# Minibinder substitutions at the interface with a DUF2442 protein

A tryptophan close to the N terminus is the most distinctive residue of this site, standing at one edge of a surface that mixes hydrophobic side chains, histidines and aspartates. The target is a DUF2442 domain-containing protein from Geobacteraceae, possibly a single domain of it, and the binder is a 94-residue miniprotein. All structures and outcomes come from computation, not from experiment.

Target sequence: MYWDVISATVTNHLEFSVTFADGLSGRVKLLPTHLHGVFAPLGDPDMFNRLQVSDGFVSWPGNIDLAPDAMYEAIRRDGEWLLD

Starting binder: GKIILEFPHALVPSASEIVNLAKEVAKKYGAGGIKVEKRYMDDPPGPYTQHEIKVLLDQNLYRFYIQLRKLGVSEEKAVKIKRELKRKAYKLIQ

Modelled complex:
Amino acid sequence: MYWDVISATVTNHLEFSVTFADGLSGRVKLLPTHLHGVFAPLGDPDMFNRLQVSDGFVSWPGNIDLAPDAMYEAIRRDGEWLLD
Amino acid sequence: GKIILEFPHALVPSASEIVNLAKEVAKKYGAGGIKVEKRYMDDPPGPYTQHEIKVLLDQNLYRFYIQLRKLGVSEEKAVKIKRELKRKAYKLIQ
Repeated sequence: MYWDVISATVTNHLEFSVTFADGLSGRVKLLPTHLHGVFAPLGDPDMFNRLQVSDGFVSWPGNIDLAPDAMYEAIRRDGEWLLD
Repeated sequence: GKIILEFPHALVPSASEIVNLAKEVAKKYGAGGIKVEKRYMDDPPGPYTQHEIKVLLDQNLYRFYIQLRKLGVSEEKAVKIKRELKRKAYKLIQ
């Protein structure tokens, strides 16, 4: 699918850039207000830096992942995805 | 085939309704032979913001789409199922 993530790179704490299969690119930023429940472990830089891409989506250890189609829509619309 | 949907605490109030919608929409697009079951994650309870709930729902629906594809549902059908399911499921978390 066009929304498949092909690369992702941590650019700062709680921030990464992504490129999708169709060449769209942008950034994703997790604000501290999003770091609850499932997402709470990402507040640790050692955990956040373990970002990886597999099978077209981004993930972290502990089955923490983000939907690439939702990510694509936000980046296409706004140039970035702010998770607040 | 069988699909298991795993629900974090943020989605527990809507989990059964989301599974029922997934079955109904899959049947509409010719994938009604696929069984859908729910399982709960062992994750911290809330509170959760509405944005966090939406992000987790989108993740859940994307995982459903991927499992449909792994069971041999065509990309065209799986996308239609995911899009309609998303529209309906968003009303459940409003």

In the starting model, binder helix 2 runs past target His34, Val38, Phe39, Asp65 and Phe57, while helix 3 meets target Trp3 and Asp69. Every substitution is in the binder, and each design is built on and compared with the running best, initially the starting binder.

## The histidines and their surroundings

Design 1 combines p.Pro44Ser, p.Glu52Pro, p.Arg63Lys and p.Lys82Ile, and is predicted to bind far worse. No reliable pose emerges. Previously, binder Pro44 rested on target Gly37, Glu52 hydrogen-bonded to target His36, and Arg63 and Lys82 formed salt bridges with target Asp65 and Asp69, respectively. Proline lacks a backbone NH and may disrupt helix 2, but the four effects cannot be separated.

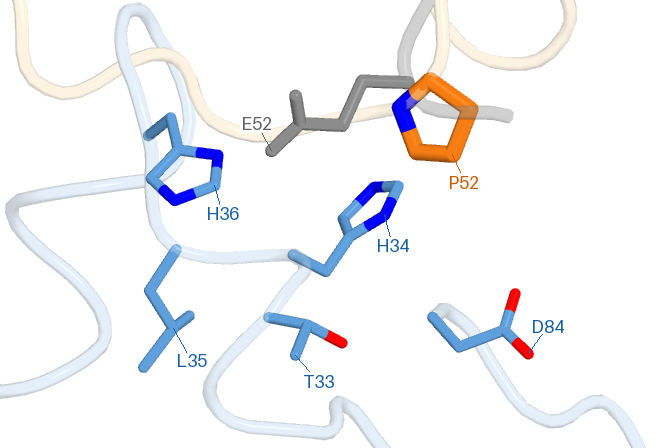
The p.Glu52Pro variant laid onto the earlier pose near target His34 and His36, with the old side chain gray, the new one orange and target residues blue. These views use one predicted model apiece and draw its polar contacts as dashes; the text counts only contacts that most of the models share.

With p.Glu52Thr and p.Val55Leu, design 2 underperforms in silico. Binder Thr52 loses the hydrogen bond to target His36 and only grazes the histidines. Binder Leu55 keeps target Phe39 and Trp81 but trades His34 for Leu66 and Leu83. Both positions thus loosen their hold on target His34, a possible cost that new contacts from binder Met41 and Tyr48 do not offset.

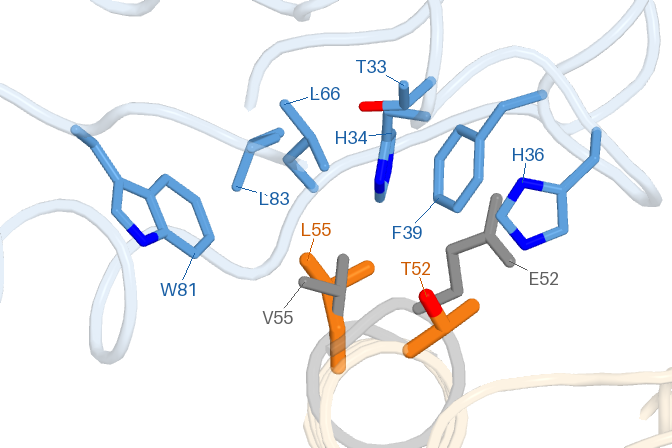
Substitutions p.Val55Leu and p.Glu52Thr among target His34, His36, Phe39 and Trp81.

Design 3 carries p.Asp43Thr, p.Pro44Ala, p.Glu52Arg and p.Val79Ile, and predicted binding is essentially unchanged. The smaller binder loop residues largely let go of target Gly37 and Val38, and Ile79 keeps target Met1 but not Trp3. Binder Arg52 leaves the histidines to hydrogen-bond with the backbone of target Thr33 and Asp84. Gains and losses may cancel, and the starting binder remains the running best.

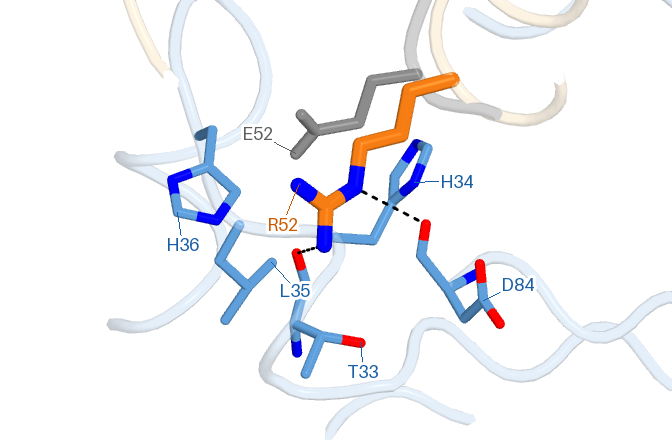
Substitution p.Glu52Arg near target Thr33, His34, His36 and Asp84.

## The ends of the target chain

Design 4 introduces p.Thr49Val and p.Lys82Phe and is superior by the score. Binder residue 49 goes from brushing target Asp84 to making no stable contact. Binder Phe82 lies against target Trp3 and Asp69, as the lysine did, and the salt bridge to that aspartate passes to binder Lys86. An aromatic partner for the tryptophan, with the charge still paired, plausibly explains the gain, although neither substitution is tested alone. Both are carried forward.

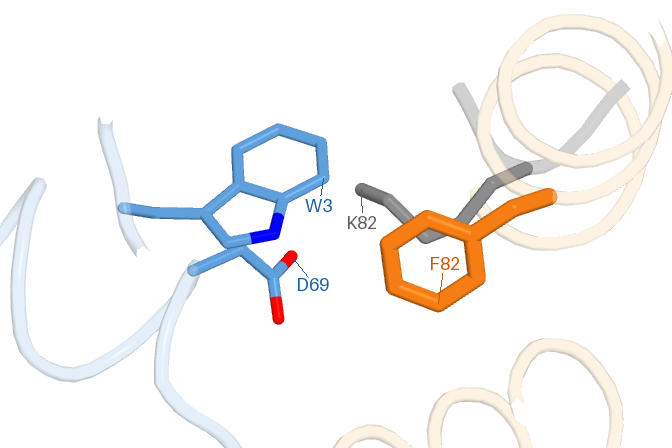
Substitution p.Lys82Phe beside target Trp3 and Asp69.

For design 5, with p.His51Arg, p.Ile66Pro, p.Lys70Ala and p.Glu75Ile, predicted binding is sharply reduced. The complex cannot be modelled with confidence. Binder His51 had hydrogen-bonded to target Asp84 and Glu75 had contacted target Met1, while Ile66 and Lys70 scarcely reached target Asp55. A proline in helix 2 is again a suspect, though only one of several.

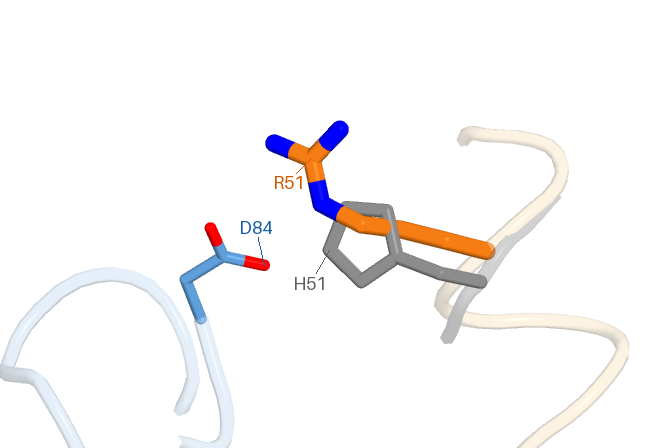
The p.His51Arg variant laid onto the earlier pose at target Asp84.

## Along helix 2

Substitutions p.Glu52Ile and p.Val55Thr leave design 6 level with the running best in silico. Binder Ile52 exchanges the hydrogen bond to target His36 for packing on His34, His36 and Phe39. Binder Thr55, similar in shape to valine, stays on target His34 and Phe39 and hydrogen-bonds to the histidine, but loses Leu83. This patch appears to accept either polar or nonpolar contacts, and the pair is not kept.

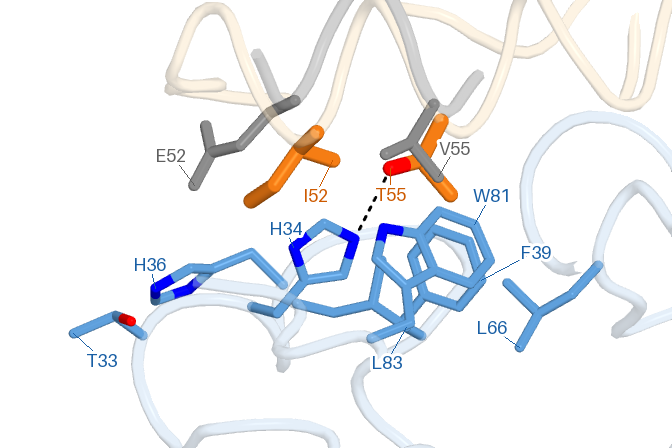
Substitutions p.Val55Thr and p.Glu52Ile facing target His34, His36 and Phe39.

Design 7 makes the single substitution p.Ile66Arg, which is computed to be favorable. Whereas isoleucine hardly reached target Asp55, arginine forms a salt bridge with it, hydrogen-bonds to its backbone and lies against target Phe57. A long, positively charged side chain seems well suited to an acidic residue beside an aromatic ring. Binder Tyr65 also regains contact with target Trp3, and this design becomes the running best.

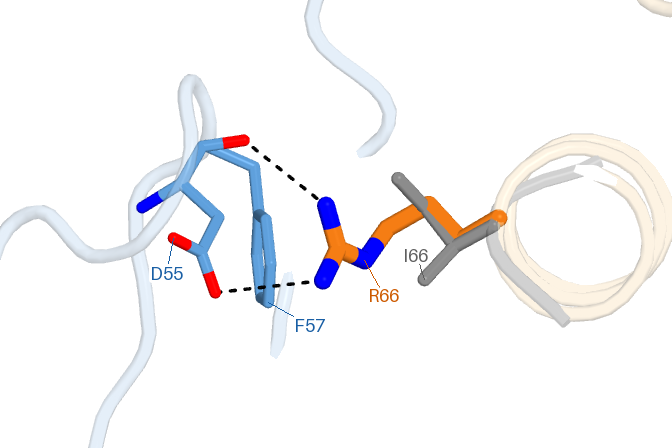
Substitution p.Ile66Arg next to target Asp55 and Phe57.

Design 8, bearing p.Arg63Glu and p.Arg66Tyr, is far inferior by the score. It yields no dependable binding mode. Binder Arg63 had paired with target Asp65 and hydrogen-bonded to the backbone of target Asn63, while binder Arg66 had paired with target Asp55. Removing both positive charges and adding a negative one probably conflicts with this acidic surface.

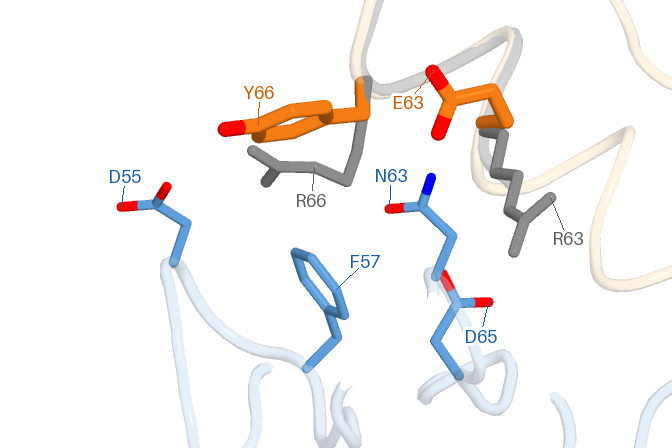
The variant with p.Arg66Tyr and p.Arg63Glu laid onto the earlier pose by target Asp55, Phe57, Asn63 and Asp65.

In design 9, p.Ser74Glu is computed to be neutral. Neither serine nor glutamate at this binder loop position makes lasting contact with the target, which probably explains why the added charge matters little. Serine stays.

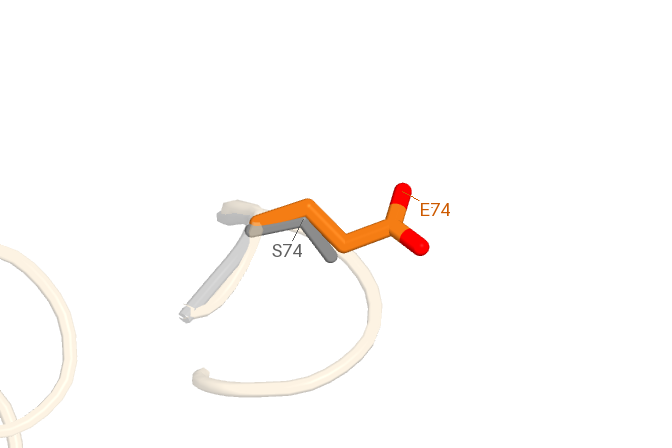
Substitution p.Ser74Glu, with no target residue close enough to be drawn.

Design 10 carries p.Glu52Leu alone, and predicted binding barely moves. Leucine gives up the hydrogen bond to target His36 and settles against His34 and Phe39, while binder Tyr48 and Tyr62 lose contact with target His36 and Trp3, respectively. The hydrophobic contact appears roughly to replace what is lost, and the running best stands.

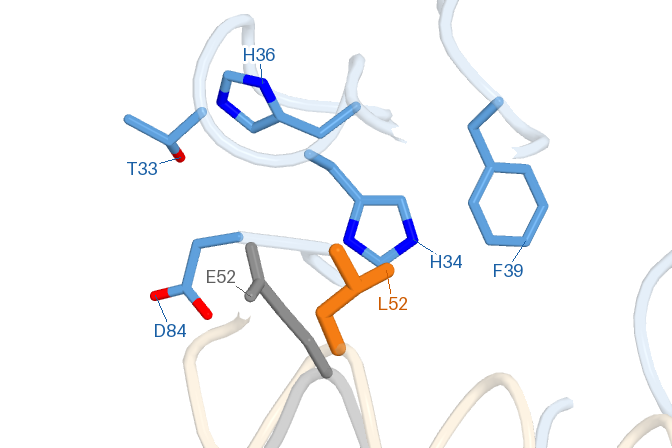
Substitution p.Glu52Leu beside target His34, His36 and Phe39.

Design 11 brings together p.Val49Thr, p.His51Gln, p.Glu52Leu and p.Gln59Arg, and outperforms the running best in silico. The restored binder Thr49 hydrogen-bonds to the backbone of target Asp84, and Gln51 to that of target Leu82 and Asp84. Binder Leu52 covers target His34, His36 and Phe39. Where binder Gln59 hydrogen-bonded to target Asp65, Arg59 forms a salt bridge, also reaching target Val38 and the backbone of Asn63. Nearby, binder Glu6, Pro8 and Pro44 gain contacts with target Asn63, Val38 and Ala40, respectively.

The new charge pair is an attractive explanation, particularly as Leu52 alone was neutral, but it is not isolated. All four substitutions are carried forward.

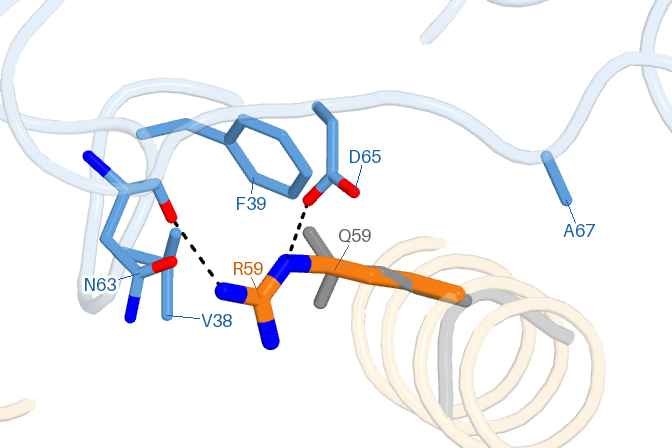
Substitution p.Gln59Arg among target Val38, Asn63 and Asp65.

With p.Tyr62Phe, design 12 is predicted to bind about as well as the running best. The binder ring still rests on target Phe57, Ala67 and Pro68, and now also touches Trp3. The ring, more than the hydroxyl, appears to be what this nonpolar patch uses. Tyrosine is retained.

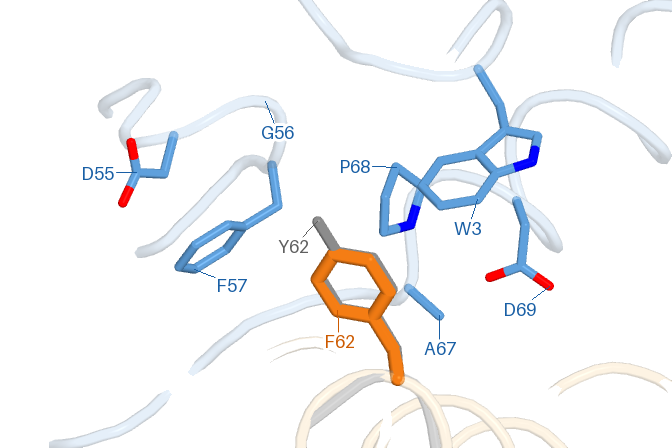
Substitution p.Tyr62Phe near target Trp3, Phe57, Ala67 and Pro68.

## The Val38 region and the interface edges

Design 13 combines p.Leu52Ile, p.Glu75Ile, p.Phe82Leu and p.Lys86Arg, a set computed to be strongly unfavorable. No trustworthy pose is obtained. Isoleucine at binder position 52 was tolerated in design 6, so suspicion falls more on helix 3, where Glu75 had touched target Met1, Phe82 had covered target Trp3 and Lys86 had paired with target Asp69. Loss of the aromatic ring may contribute, but no single cause is established.

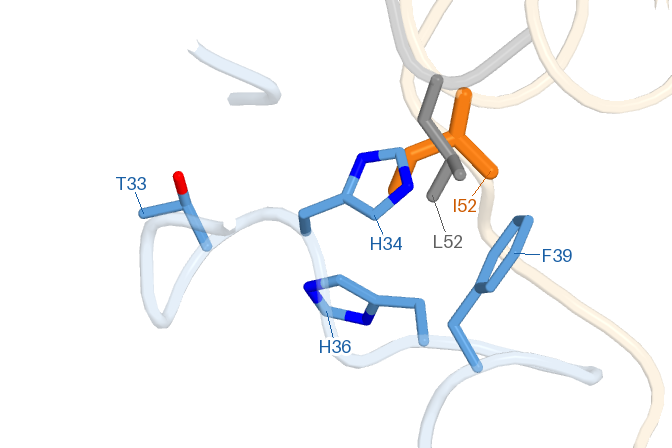
Substitution p.Leu52Ile near target His34, His36 and Phe39.

In design 14, p.Pro44Leu reduces predicted binding. Proline sat on target Gly37 and Ala40, whereas leucine only skims Gly37. Binder Pro8 and Asp43 also lose target Val38, and binder Pro45 loses its backbone hydrogen bond with target Gly37. Proline may help shape the loop for these contacts, although alanine was tolerated amid other changes in design 3, so the bulk of leucine could also matter.

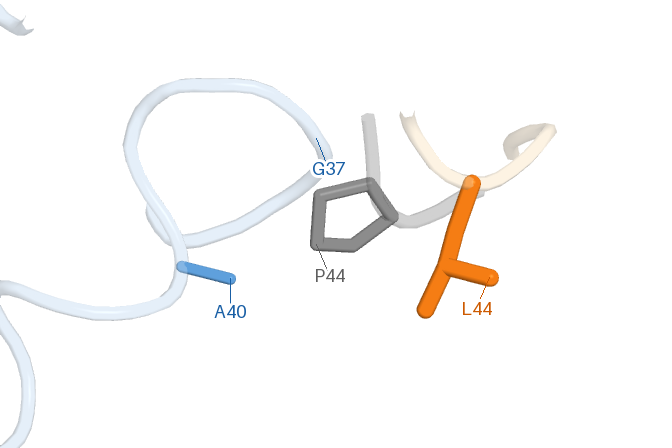
Substitution p.Pro44Leu by target Gly37 and Ala40.

Design 15, with p.Met41Ser, p.Gln51Tyr, p.Arg59Asn and p.Phe82His, underperforms by a wide margin in silico. Its placement on the target is too uncertain to read contacts from. The replaced binder residues served widely separated spots: Met41 at target Val38, Gln51 at the target's C terminus, Arg59 at target Asp65 and Phe82 at target Trp3. Short, neutral asparagine cannot reproduce the salt bridge, but its share of the loss is unknown.

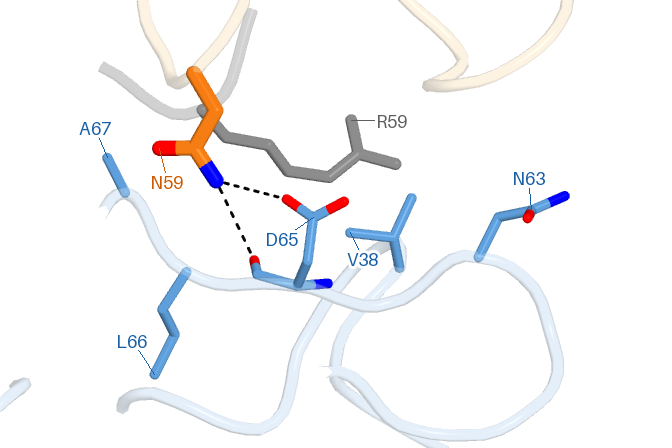
Substitution p.Arg59Asn near target Val38, Asn63 and Asp65.

Design 16 restores histidine through p.Gln51His and is equivalent to the running best by the score. Binder His51 keeps contact with target Leu83 and hydrogen-bonds to Asp84, while the bond to the target Leu82 backbone disappears, as does that from binder Thr49. This suggests that neither Gln51 nor the Thr49 bond accounts for much of the gain in design 11. Glutamine remains.

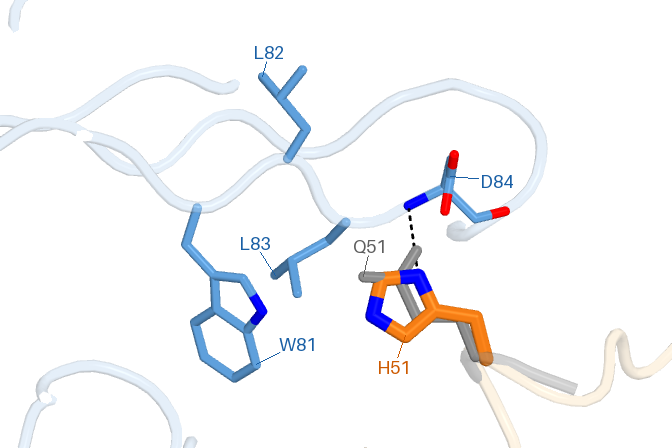
Substitution p.Gln51His alongside target Leu82, Leu83 and Asp84.

Predicted binding is likewise unchanged by p.Met41Glu in design 17. Binder methionine lay against target Val38, while glutamate makes only glancing contact with Val38 and Asn63. This peripheral packing seems to contribute little, and the substitution is not adopted.

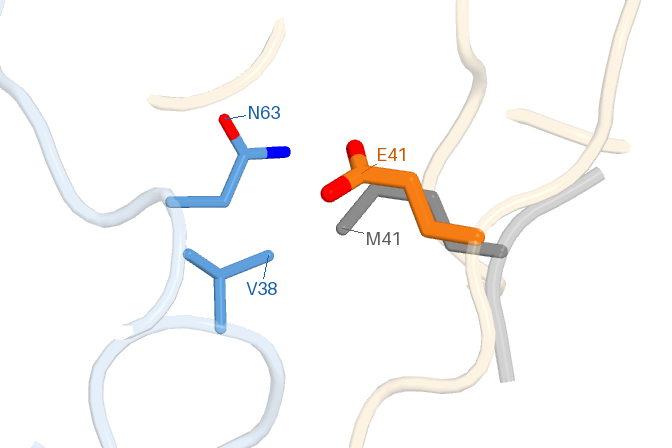
Substitution p.Met41Glu near target Val38 and Asn63.

Design 18 introduces p.Leu56Met, with no appreciable effect in silico. Methionine preserves the contacts of leucine with target Val38 and Phe39 and extends to Gly37, which binder Asp43 and the Pro44 backbone also engage. Either hydrophobic side chain appears adequate, so the running best stays as it is.

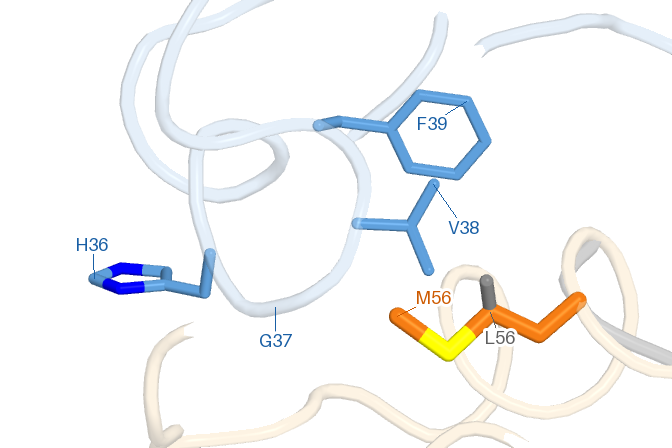
Substitution p.Leu56Met facing target Gly37, Val38 and Phe39.

## The whole interface

The overall best is design 11, which has a confidently modelled interface and is predicted to bind far better than the starting binder. It differs from the start by p.His51Gln, p.Glu52Leu, p.Gln59Arg, p.Ile66Arg and p.Lys82Phe.

Final binder: GKIILEFPHALVPSASEIVNLAKEVAKKYGAGGIKVEKRYMDDPPGPYTQQLIKVLLDRNLYRFYRQLRKLGVSEEKAVKIFRELKRKAYKLIQ

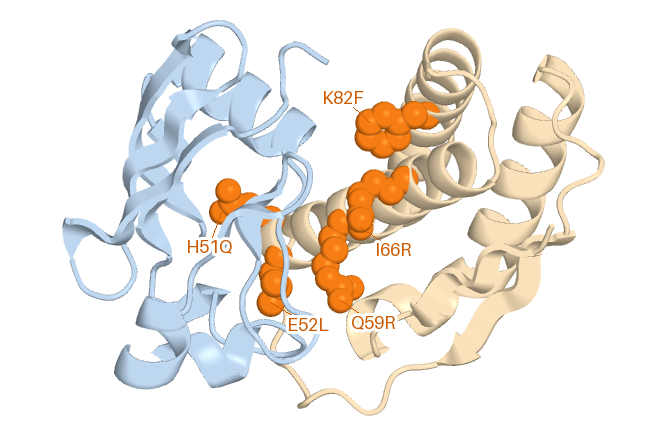
The final complex, with the target pale blue, the binder pale orange and side chains that differ from the start shown as orange spheres.

The predictions favor a binder that covers the target's hydrophobic patches and meets the surrounding aspartates with positive charge. Arginine at binder position 66, facing target Asp55, is the only gain traced to a single substitution. Arginines at 59 and 63 pair with target Asp65, and lysine at 86 with target Asp69, though their individual contributions are not isolated.

Around target Val38 and Phe39, the models favor medium-sized side chains, such as valine at binder position 55 and leucine or methionine at 56, with proline at 44 in the adjoining loop. An aromatic ring at 62 suits target Phe57 and Pro68, and phenylalanine at 82 appears to suit target Trp3. Binder position 51 accepts glutamine or histidine as a hydrogen-bonding partner for the target's C terminus, while 41, 52 and 74 tolerate both charged and uncharged residues.

The predictions argue against leucine at binder position 44. With less certainty, because these changes come in combinations, they also discourage proline within helix 2, leucine at 55 together with threonine at 52, replacement of Phe82, and neutral or acidic residues in place of the arginines that face the target's aspartates.